# Nanobody mutations against an RpiR-type helix-turn-helix protein

The target was an HTH rpiR-type domain-containing protein from Erysipelotrichaceae, possibly a single domain of it. The site considered here was largely helical, with adjoining loops, and mixed hydrophobic, polar and charged side chains.

Target sequence: MYILDRLTTVFMNSYPGASSYQISAFLLKNQHKSITLTDVQLDNKISKATLVRFSQAGGFSCFPAMLRALKTEI

Starting binder, a 118-residue nanobody: EVQLVESGGGLVQPGGSLTLSCAASGSNFRSYNFAWYRQAPGKKRELVAGINSDGNTVYMDSVKGRFTISRDNAKNSVYLQMNSLRAEDTAVYYCAALRRGRSGRFYWGQGTLVTVSS

The two are predicted to dock like this:
Amino acid sequence: MYILDRLTTVFMNSYPGASSYQISAFLLKNQHKSITLTDVQLDNKISKATLVRFSQAGGFSCFPAMLRALKTEI
Amino acid sequence: EVQLVESGGGLVQPGGSLTLSCAASGSNFRSYNFAWYRQAPGKKRELVAGINSDGNTVYMDSVKGRFTISRDNAKNSVYLQMNSLRAEDTAVYYCAALRRGRSGRFYWGQGTLVTVSS
């Protein structure tokens, strides 16, 4: 399954106030840009622990691994 | 299972408008989330807009304020109203569907070409 499709699914199924909505929206909006874990944290005020949980729910060990997979797909 | 057929693509001048339609066949239309994606020549496919089964919508910044996604559950159809079109909107537009609460691959239509050119 493609990471872009997974991110769109999370975006569509998340409550707008939830961290999953904020993370997925940010990644989809910035899919053509070079972004880092710090960029997501600062722009969305989301903890590192929340980013790790989000990544692990998607089948990745950490957030940088998920970002690399997304960059490879797009 | 759902099958999707896009229509309404064509040639339009910059600043013009176009309405894309996505006809869905199969059962449980109301249980699906839908999205429009586009793919320009030489580029990867990107999300444009989405609408969930509850009717909530999301838009990428590049189209926000210019494009409107909607759904008509009675007609089993999804629409993309595109206004203030620009050359960079030129792409094949795809309708995509995924049943609410499911993970996995989207069902995809065959696409409809939109060309924005003078």

Nothing was measured in a laboratory: structures were predicted, and each effect was judged by how the model scored the interface. Numbering is sequential along each chain, not by an antibody scheme. Mutated positions always belong to the binder, and the incumbent is the best design so far.

## Thr57Ile and Ser103Leu

Thr57 lay in CDR2 and Ser103 in CDR3, with unknown contacts because the starting nanobody could not be placed reliably. The design scored above the start and became the incumbent. Leu103 grazed target Arg6 and Ile57 found no consistent partner, too little to explain the gain.

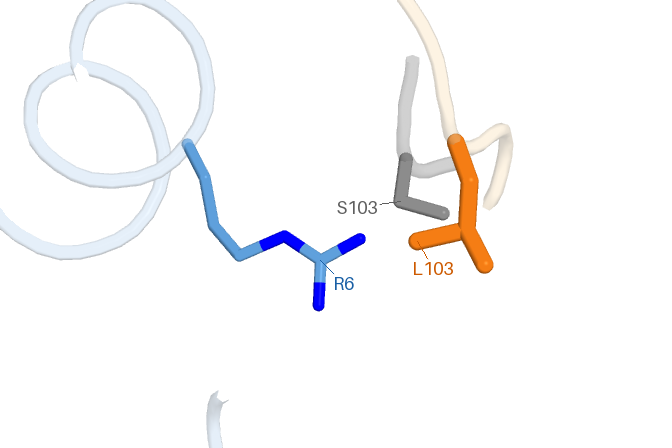
Ser103Leu near target Arg6, with the old binder overlaid on the new pose, the old side chain gray, the new orange and the target blue. These views use one predicted model apiece and draw its polar contacts as dashes; the description keeps to bonds found in a majority of the models.

## Ser53Ile, Val58Ile and Leu98Asn

In CDR2, Ser53 had no steady partner and Val58 rested against target Phe11 and Met12; in CDR3, Leu98 grazed target Thr9. This design scored far above the incumbent and replaced it.

In a shifted pose, Ile58 met target Phe11, Ala25, Leu28 and Lys29, a mostly nonpolar patch suited to its larger side chain. Binder Asn98 and Asn33 hydrogen-bonded to target Asn13, while Ile53 remained unengaged. Both packing and polar pairing may have helped, but no mutation was isolated.

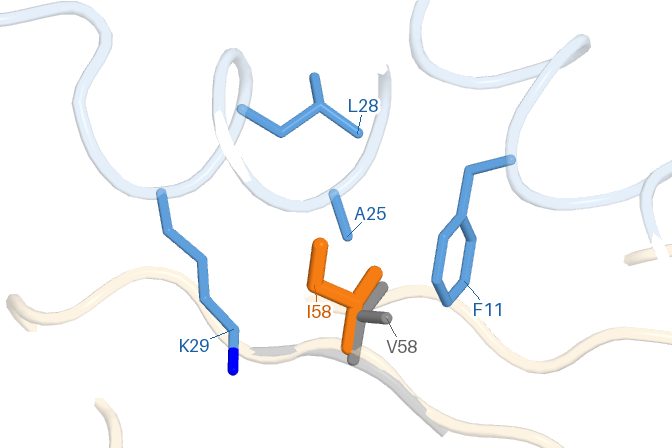
Val58Ile among target Phe11, Ala25, Leu28 and Lys29, with the old binder overlaid on the new pose.

## Gly50Asp and Gly104Leu

Gly50 in CDR2 brushed target Met12, and Gly104 in CDR3 made a backbone hydrogen bond to target Thr9. The pair scored far below the incumbent, with no reliable placement. A carboxylate beside the nonpolar methionine may have been costly.

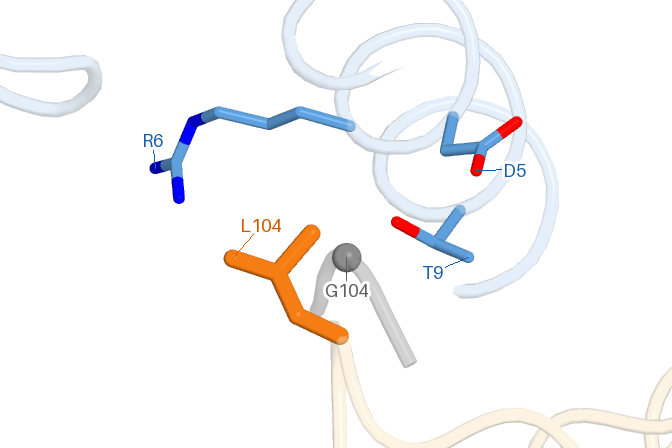
Gly104Leu overlaid on the earlier pose, near target Asp5, Arg6 and Thr9.

## Asn33Asp, Asn98Asp and Arg102Thr

Asn33 in CDR1 and Asn98 both hydrogen-bonded to target Asn13; Arg102 in CDR3 skimmed target Thr9. The score fell far below the incumbent's, and the pose became uncertain. Aspartate lacks asparagine's side-chain donor, and two nearby negative charges may have repelled each other.

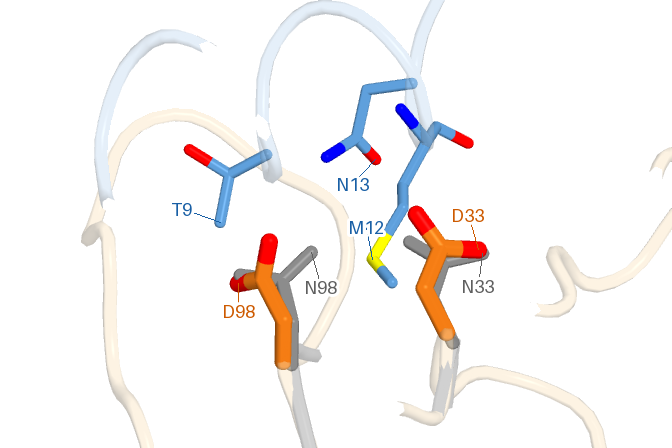
Asn33Asp and Asn98Asp overlaid on the earlier pose, near target Thr9, Met12 and Asn13.

## Gly50Glu and Phe106Tyr

Gly50 lay at the edge of target Met12, while Phe106 in CDR3 covered target Asp5, Thr8, Thr9 and Met12. Scoring far below the incumbent, the design had no dependable pose. Either the glutamate or the added hydroxyl could have been hard to bury.

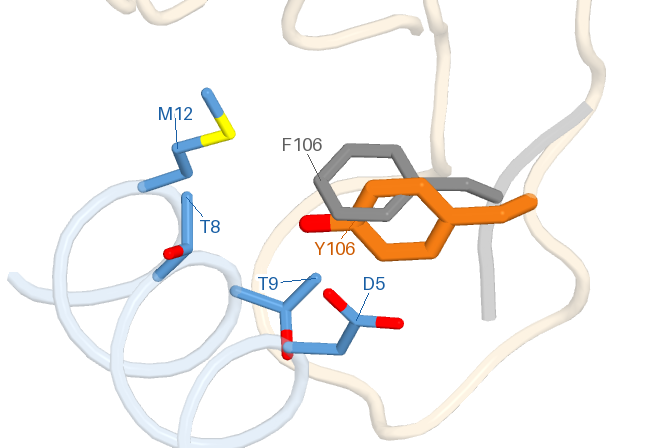
Phe106Tyr overlaid on the earlier pose, near target Asp5, Thr8, Thr9 and Met12.

## Leu103Phe and Phe106Ile

Leu103 lay against target Thr9, Val10 and Asn13, along the helix that binder Phe106 also touched. The result was a score far below the incumbent's and no trustworthy contacts. Both positions stayed hydrophobic, which suggested that shape mattered.

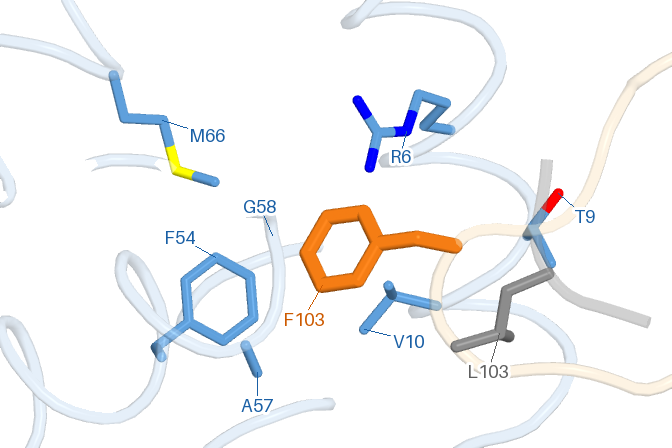
Leu103Phe with target residues including Arg6, Thr9, Val10 and Phe54.

## Arg99Leu and Gly104Val

Arg99 in CDR3 grazed target Asn13, and the Gly104 backbone bonded to target Thr9. These mutations scored far below the incumbent and left the placement unresolved. A branched valine may have distorted the loop, although losing arginine could also have contributed.

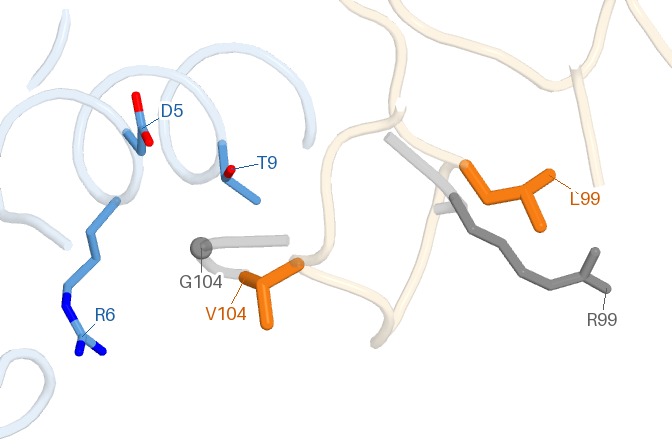
Gly104Val and Arg99Leu with target Asp5, Arg6 and Thr9.

## Asn33Val, Asn56Leu and Leu103Met

Asn33 and Leu103 both engaged target Asn13, whereas Asn56 in CDR2 only brushed target Pro16 and Tyr21. The incumbent scored far above this design, which could not be positioned confidently. Valine's inability to supply the Asn33 hydrogen bond was one possible cause.

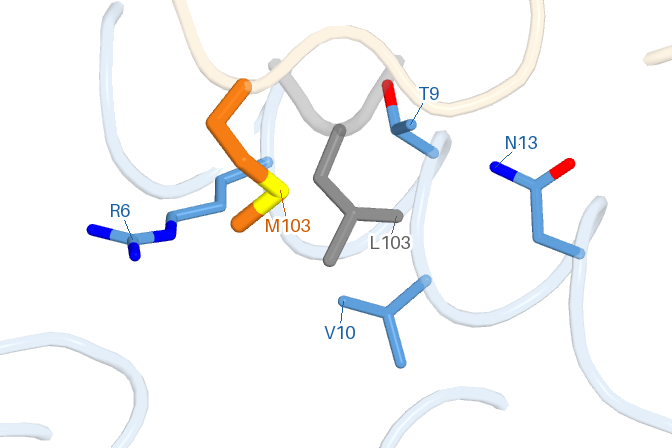
Leu103Met with target Arg6, Thr9, Val10 and Asn13.

## Phe34Ile, Arg100Gly and Gly104Leu

Phe34 in CDR1 skimmed target Met12, Arg100 in CDR3 skimmed target Asn13, and Gly104 bonded to target Thr9. Together the mutations scored far below the incumbent, without a credible pose. The loops may have changed shape.

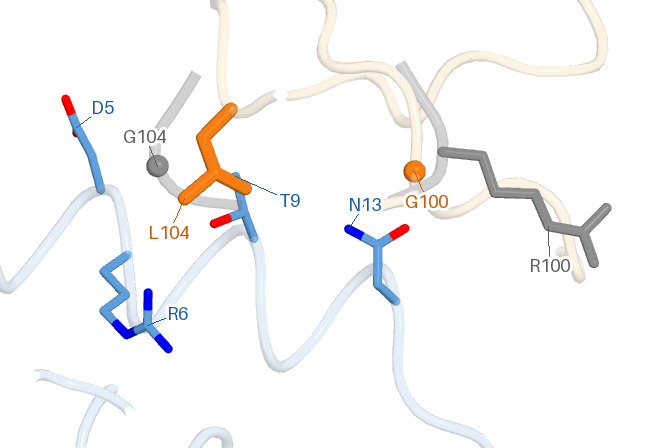
Gly104Leu and Arg100Gly overlaid on the earlier pose, near target Asp5, Arg6, Thr9 and Asn13.

## Gly50Ile, Asn52Asp and Leu103Asn

Gly50 bordered target Met12, whose backbone hydrogen-bonded with CDR2's Asn52; Leu103 covered target Thr9, Val10 and Asn13. The design scored far below the incumbent, and its contacts were indeterminate. Crowding, a lost donor and reduced nonpolar packing were all plausible causes.

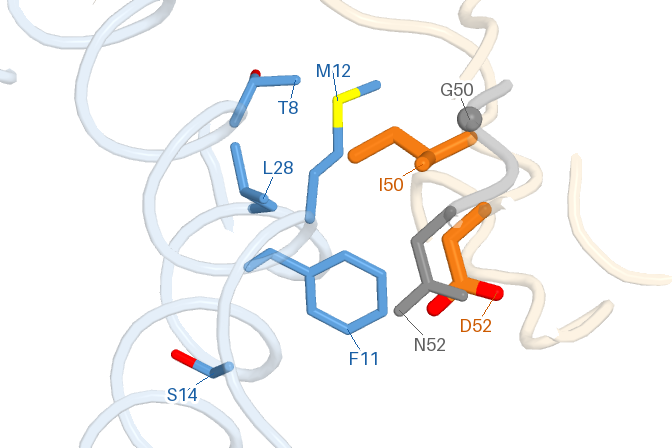
Gly50Ile and Asn52Asp with target Thr8, Phe11, Met12, Ser14 and Leu28.

## Phe34His and Asn98Glu

Phe34 lightly touched target Met12, and Asn98 engaged target Thr9 and Asn13. The score dropped far below the incumbent's. Glu98 hydrogen-bonded to both of those partners, but binder Gly101 lost its bond to target Asn13 and binder Leu103 left target Val10. The longer side chain may have displaced CDR3, despite new framework bonds elsewhere.

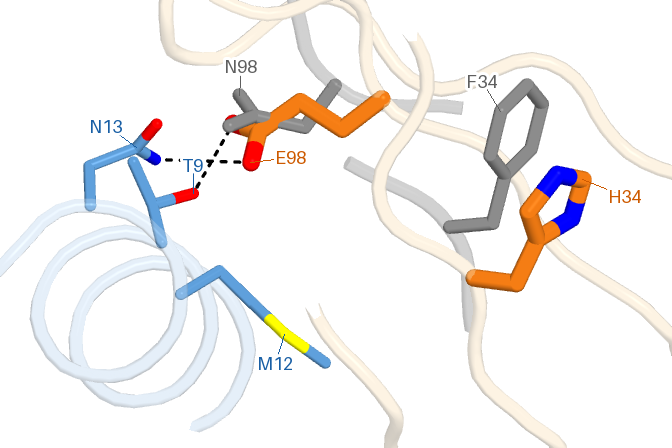
Asn98Glu and Phe34His with target Thr9, Met12 and Asn13.

## Arg102His and Phe106Val

Arg102 grazed target Thr9, while Phe106 spanned target Asp5, Thr8, Thr9 and Met12. This design scored below the incumbent. His102 kept the glancing contact, but Val106 reached only target Asp5, suggesting that valine was too short.

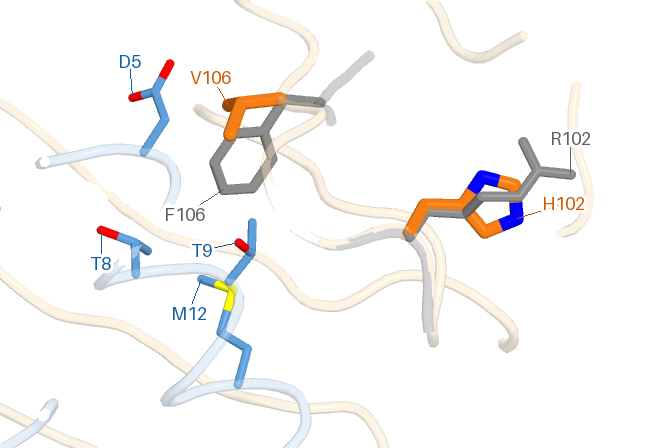
Phe106Val and Arg102His with target Asp5, Thr8, Thr9 and Met12.

## Gly104Asp and Phe106Leu

The Gly104 backbone bonded to target Thr9, within the helical stretch under binder Phe106. The pair scored above the incumbent, and both mutations were carried forward.

Asp104 merely brushed target Met1, and Leu106 retained target Asp5 and Thr9. Binder Tyr37 gained packing against target Leu4 and Thr8, while binder Asn33 lost its bond to target Asn13. Leucine may have let the framework approach while preserving more contact than valine, though its effect was not separated from aspartate's. Glycine was evidently dispensable at 104.

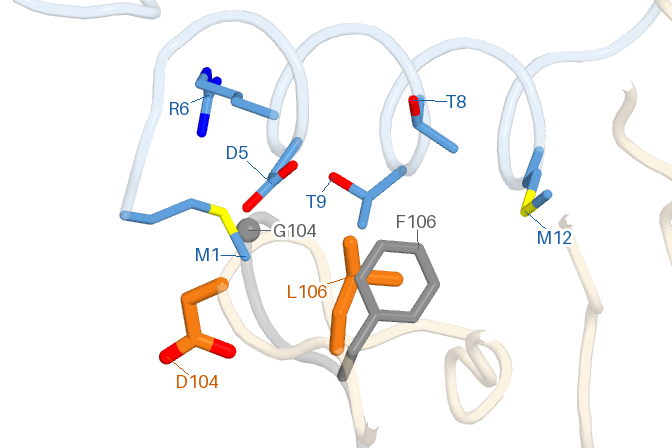
Phe106Leu and Gly104Asp with target Met1, Asp5, Arg6, Thr8, Thr9 and Met12.

## Phe34Val, Gly50Tyr and Arg102His

Phe34 and Gly50 bordered target Met12; Arg102 skimmed target Thr9 and Asn13. The design scored far below the new incumbent and lacked a reliable pose. As with earlier replacements of Gly50, there may have been too little room.

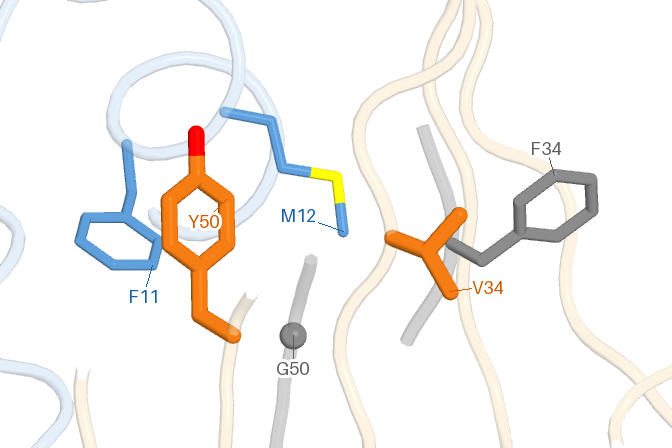
Gly50Tyr and Phe34Val with target Phe11 and Met12.

## Arg102Asp and Leu103Pro

Both original residues touched target Thr9 and Asn13, Arg102 only faintly. Their replacement scored far below the incumbent. Pro103 kept the backbone bond to target Thr9 but left target Asn13, which Asp102 only grazed. Binder Asp104 gained a salt bridge to target Arg6, yet framework backbone bonds to target Lys29 and Gln31 disappeared. The altered loop may have tilted the binder.

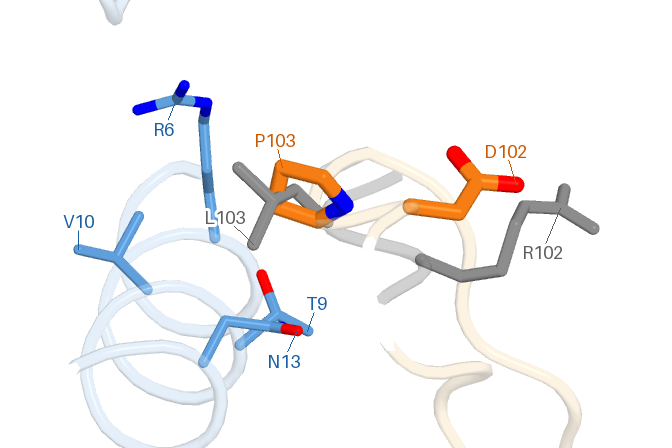
Leu103Pro and Arg102Asp with target Arg6, Thr9, Val10 and Asn13.

## Asn33Ile and Tyr59Gln

Asn33 rested on target Met12, and Tyr59 in CDR2 brushed target Lys29. The score landed far below the incumbent's. Ile33 added contact with target Thr9, and Gln59 had no steady partner. Binder Tyr37 and Arg45 lost their polar links to target Asp5, which probably outweighed the added packing.

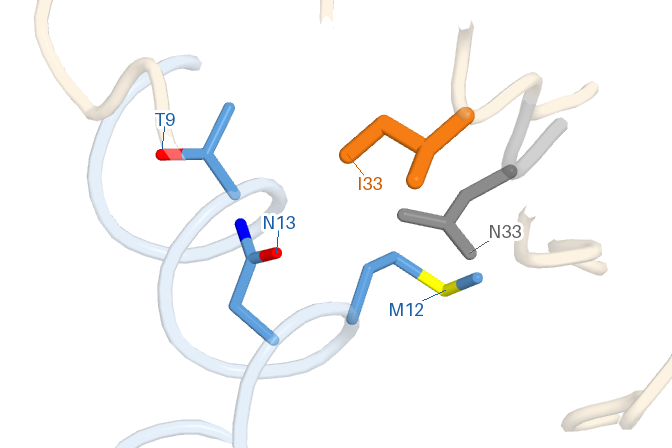
Asn33Ile with target Thr9, Met12 and Asn13.

## Ile51Thr, Ile58Met and Arg105Gln

In CDR2, Ile51 grazed target Met12 and Ile58 sat against target Phe11, Ala25 and Lys29; CDR3's Arg105 skimmed target Met1 and Thr9. This combination scored far below the incumbent. Met58 touched target Phe11 and Leu28, while Thr51 and Gln105 stayed peripheral. CDR2 hydrogen bonds rearranged and binder Arg45 lost its salt bridge to target Asp5, suggesting a less favorable seating.

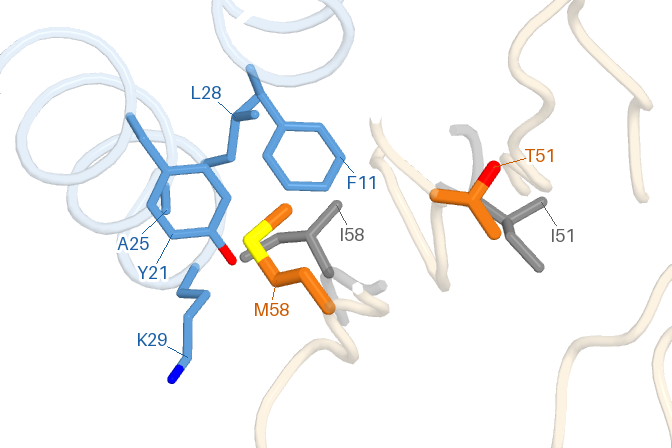
Ile58Met and Ile51Thr with target Phe11, Tyr21, Ala25, Leu28 and Lys29.

## The resulting binder and the target's preferences

The best design carried Ser53Ile, Thr57Ile, Val58Ile, Leu98Asn, Ser103Leu, Gly104Asp and Phe106Leu. It scored far above the start, with a confidently predicted interface.

Final sequence: EVQLVESGGGLVQPGGSLTLSCAASGSNFRSYNFAWYRQAPGKKRELVAGINIDGNIIYMDSVKGRFTISRDNAKNSVYLQMNSLRAEDTAVYYCAANRRGRLDRLYWGQGTLVTVSS

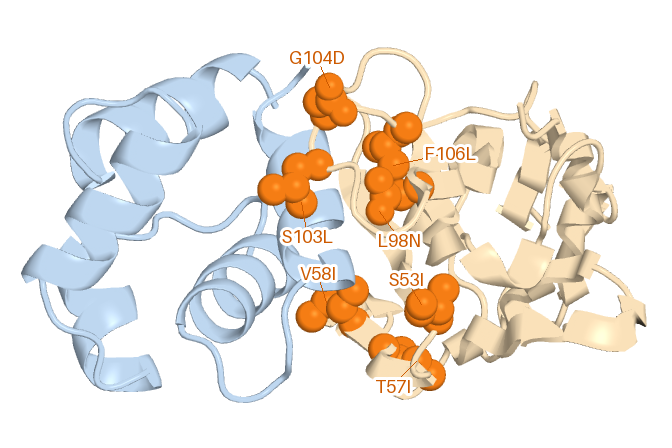
The final complex, with the target pale blue, the binder pale orange and the mutated side chains as orange spheres.

Along the target helix from Asp5 to Asn13, the predictions favored binder leucines at 103 and 106, neutral asparagines at 33, 52 and 98, and backbone hydrogen bonds from 101 and 103. Isoleucine at 58 suited the patch around target Phe11 and Ala25.

The unchanged framework carried much of the remaining interface. Binder Tyr37 and Arg45 offered a hydroxyl and a positive charge to target Asp5, binder Asp61 paired with target Lys33, and binder Glu46 bonded to target His32. Binder Leu47 covered target Thr8 and Leu28, and binder Lys44 reached the target's C-terminus.

The predictions disfavored designs that replaced Gly50, Phe34 or Leu103, put acids at 33, 52 or 98, placed leucine or valine at 104, or used tyrosine, isoleucine or valine at 106. Because every mutation came with others, these preferences applied most securely to the combinations tried.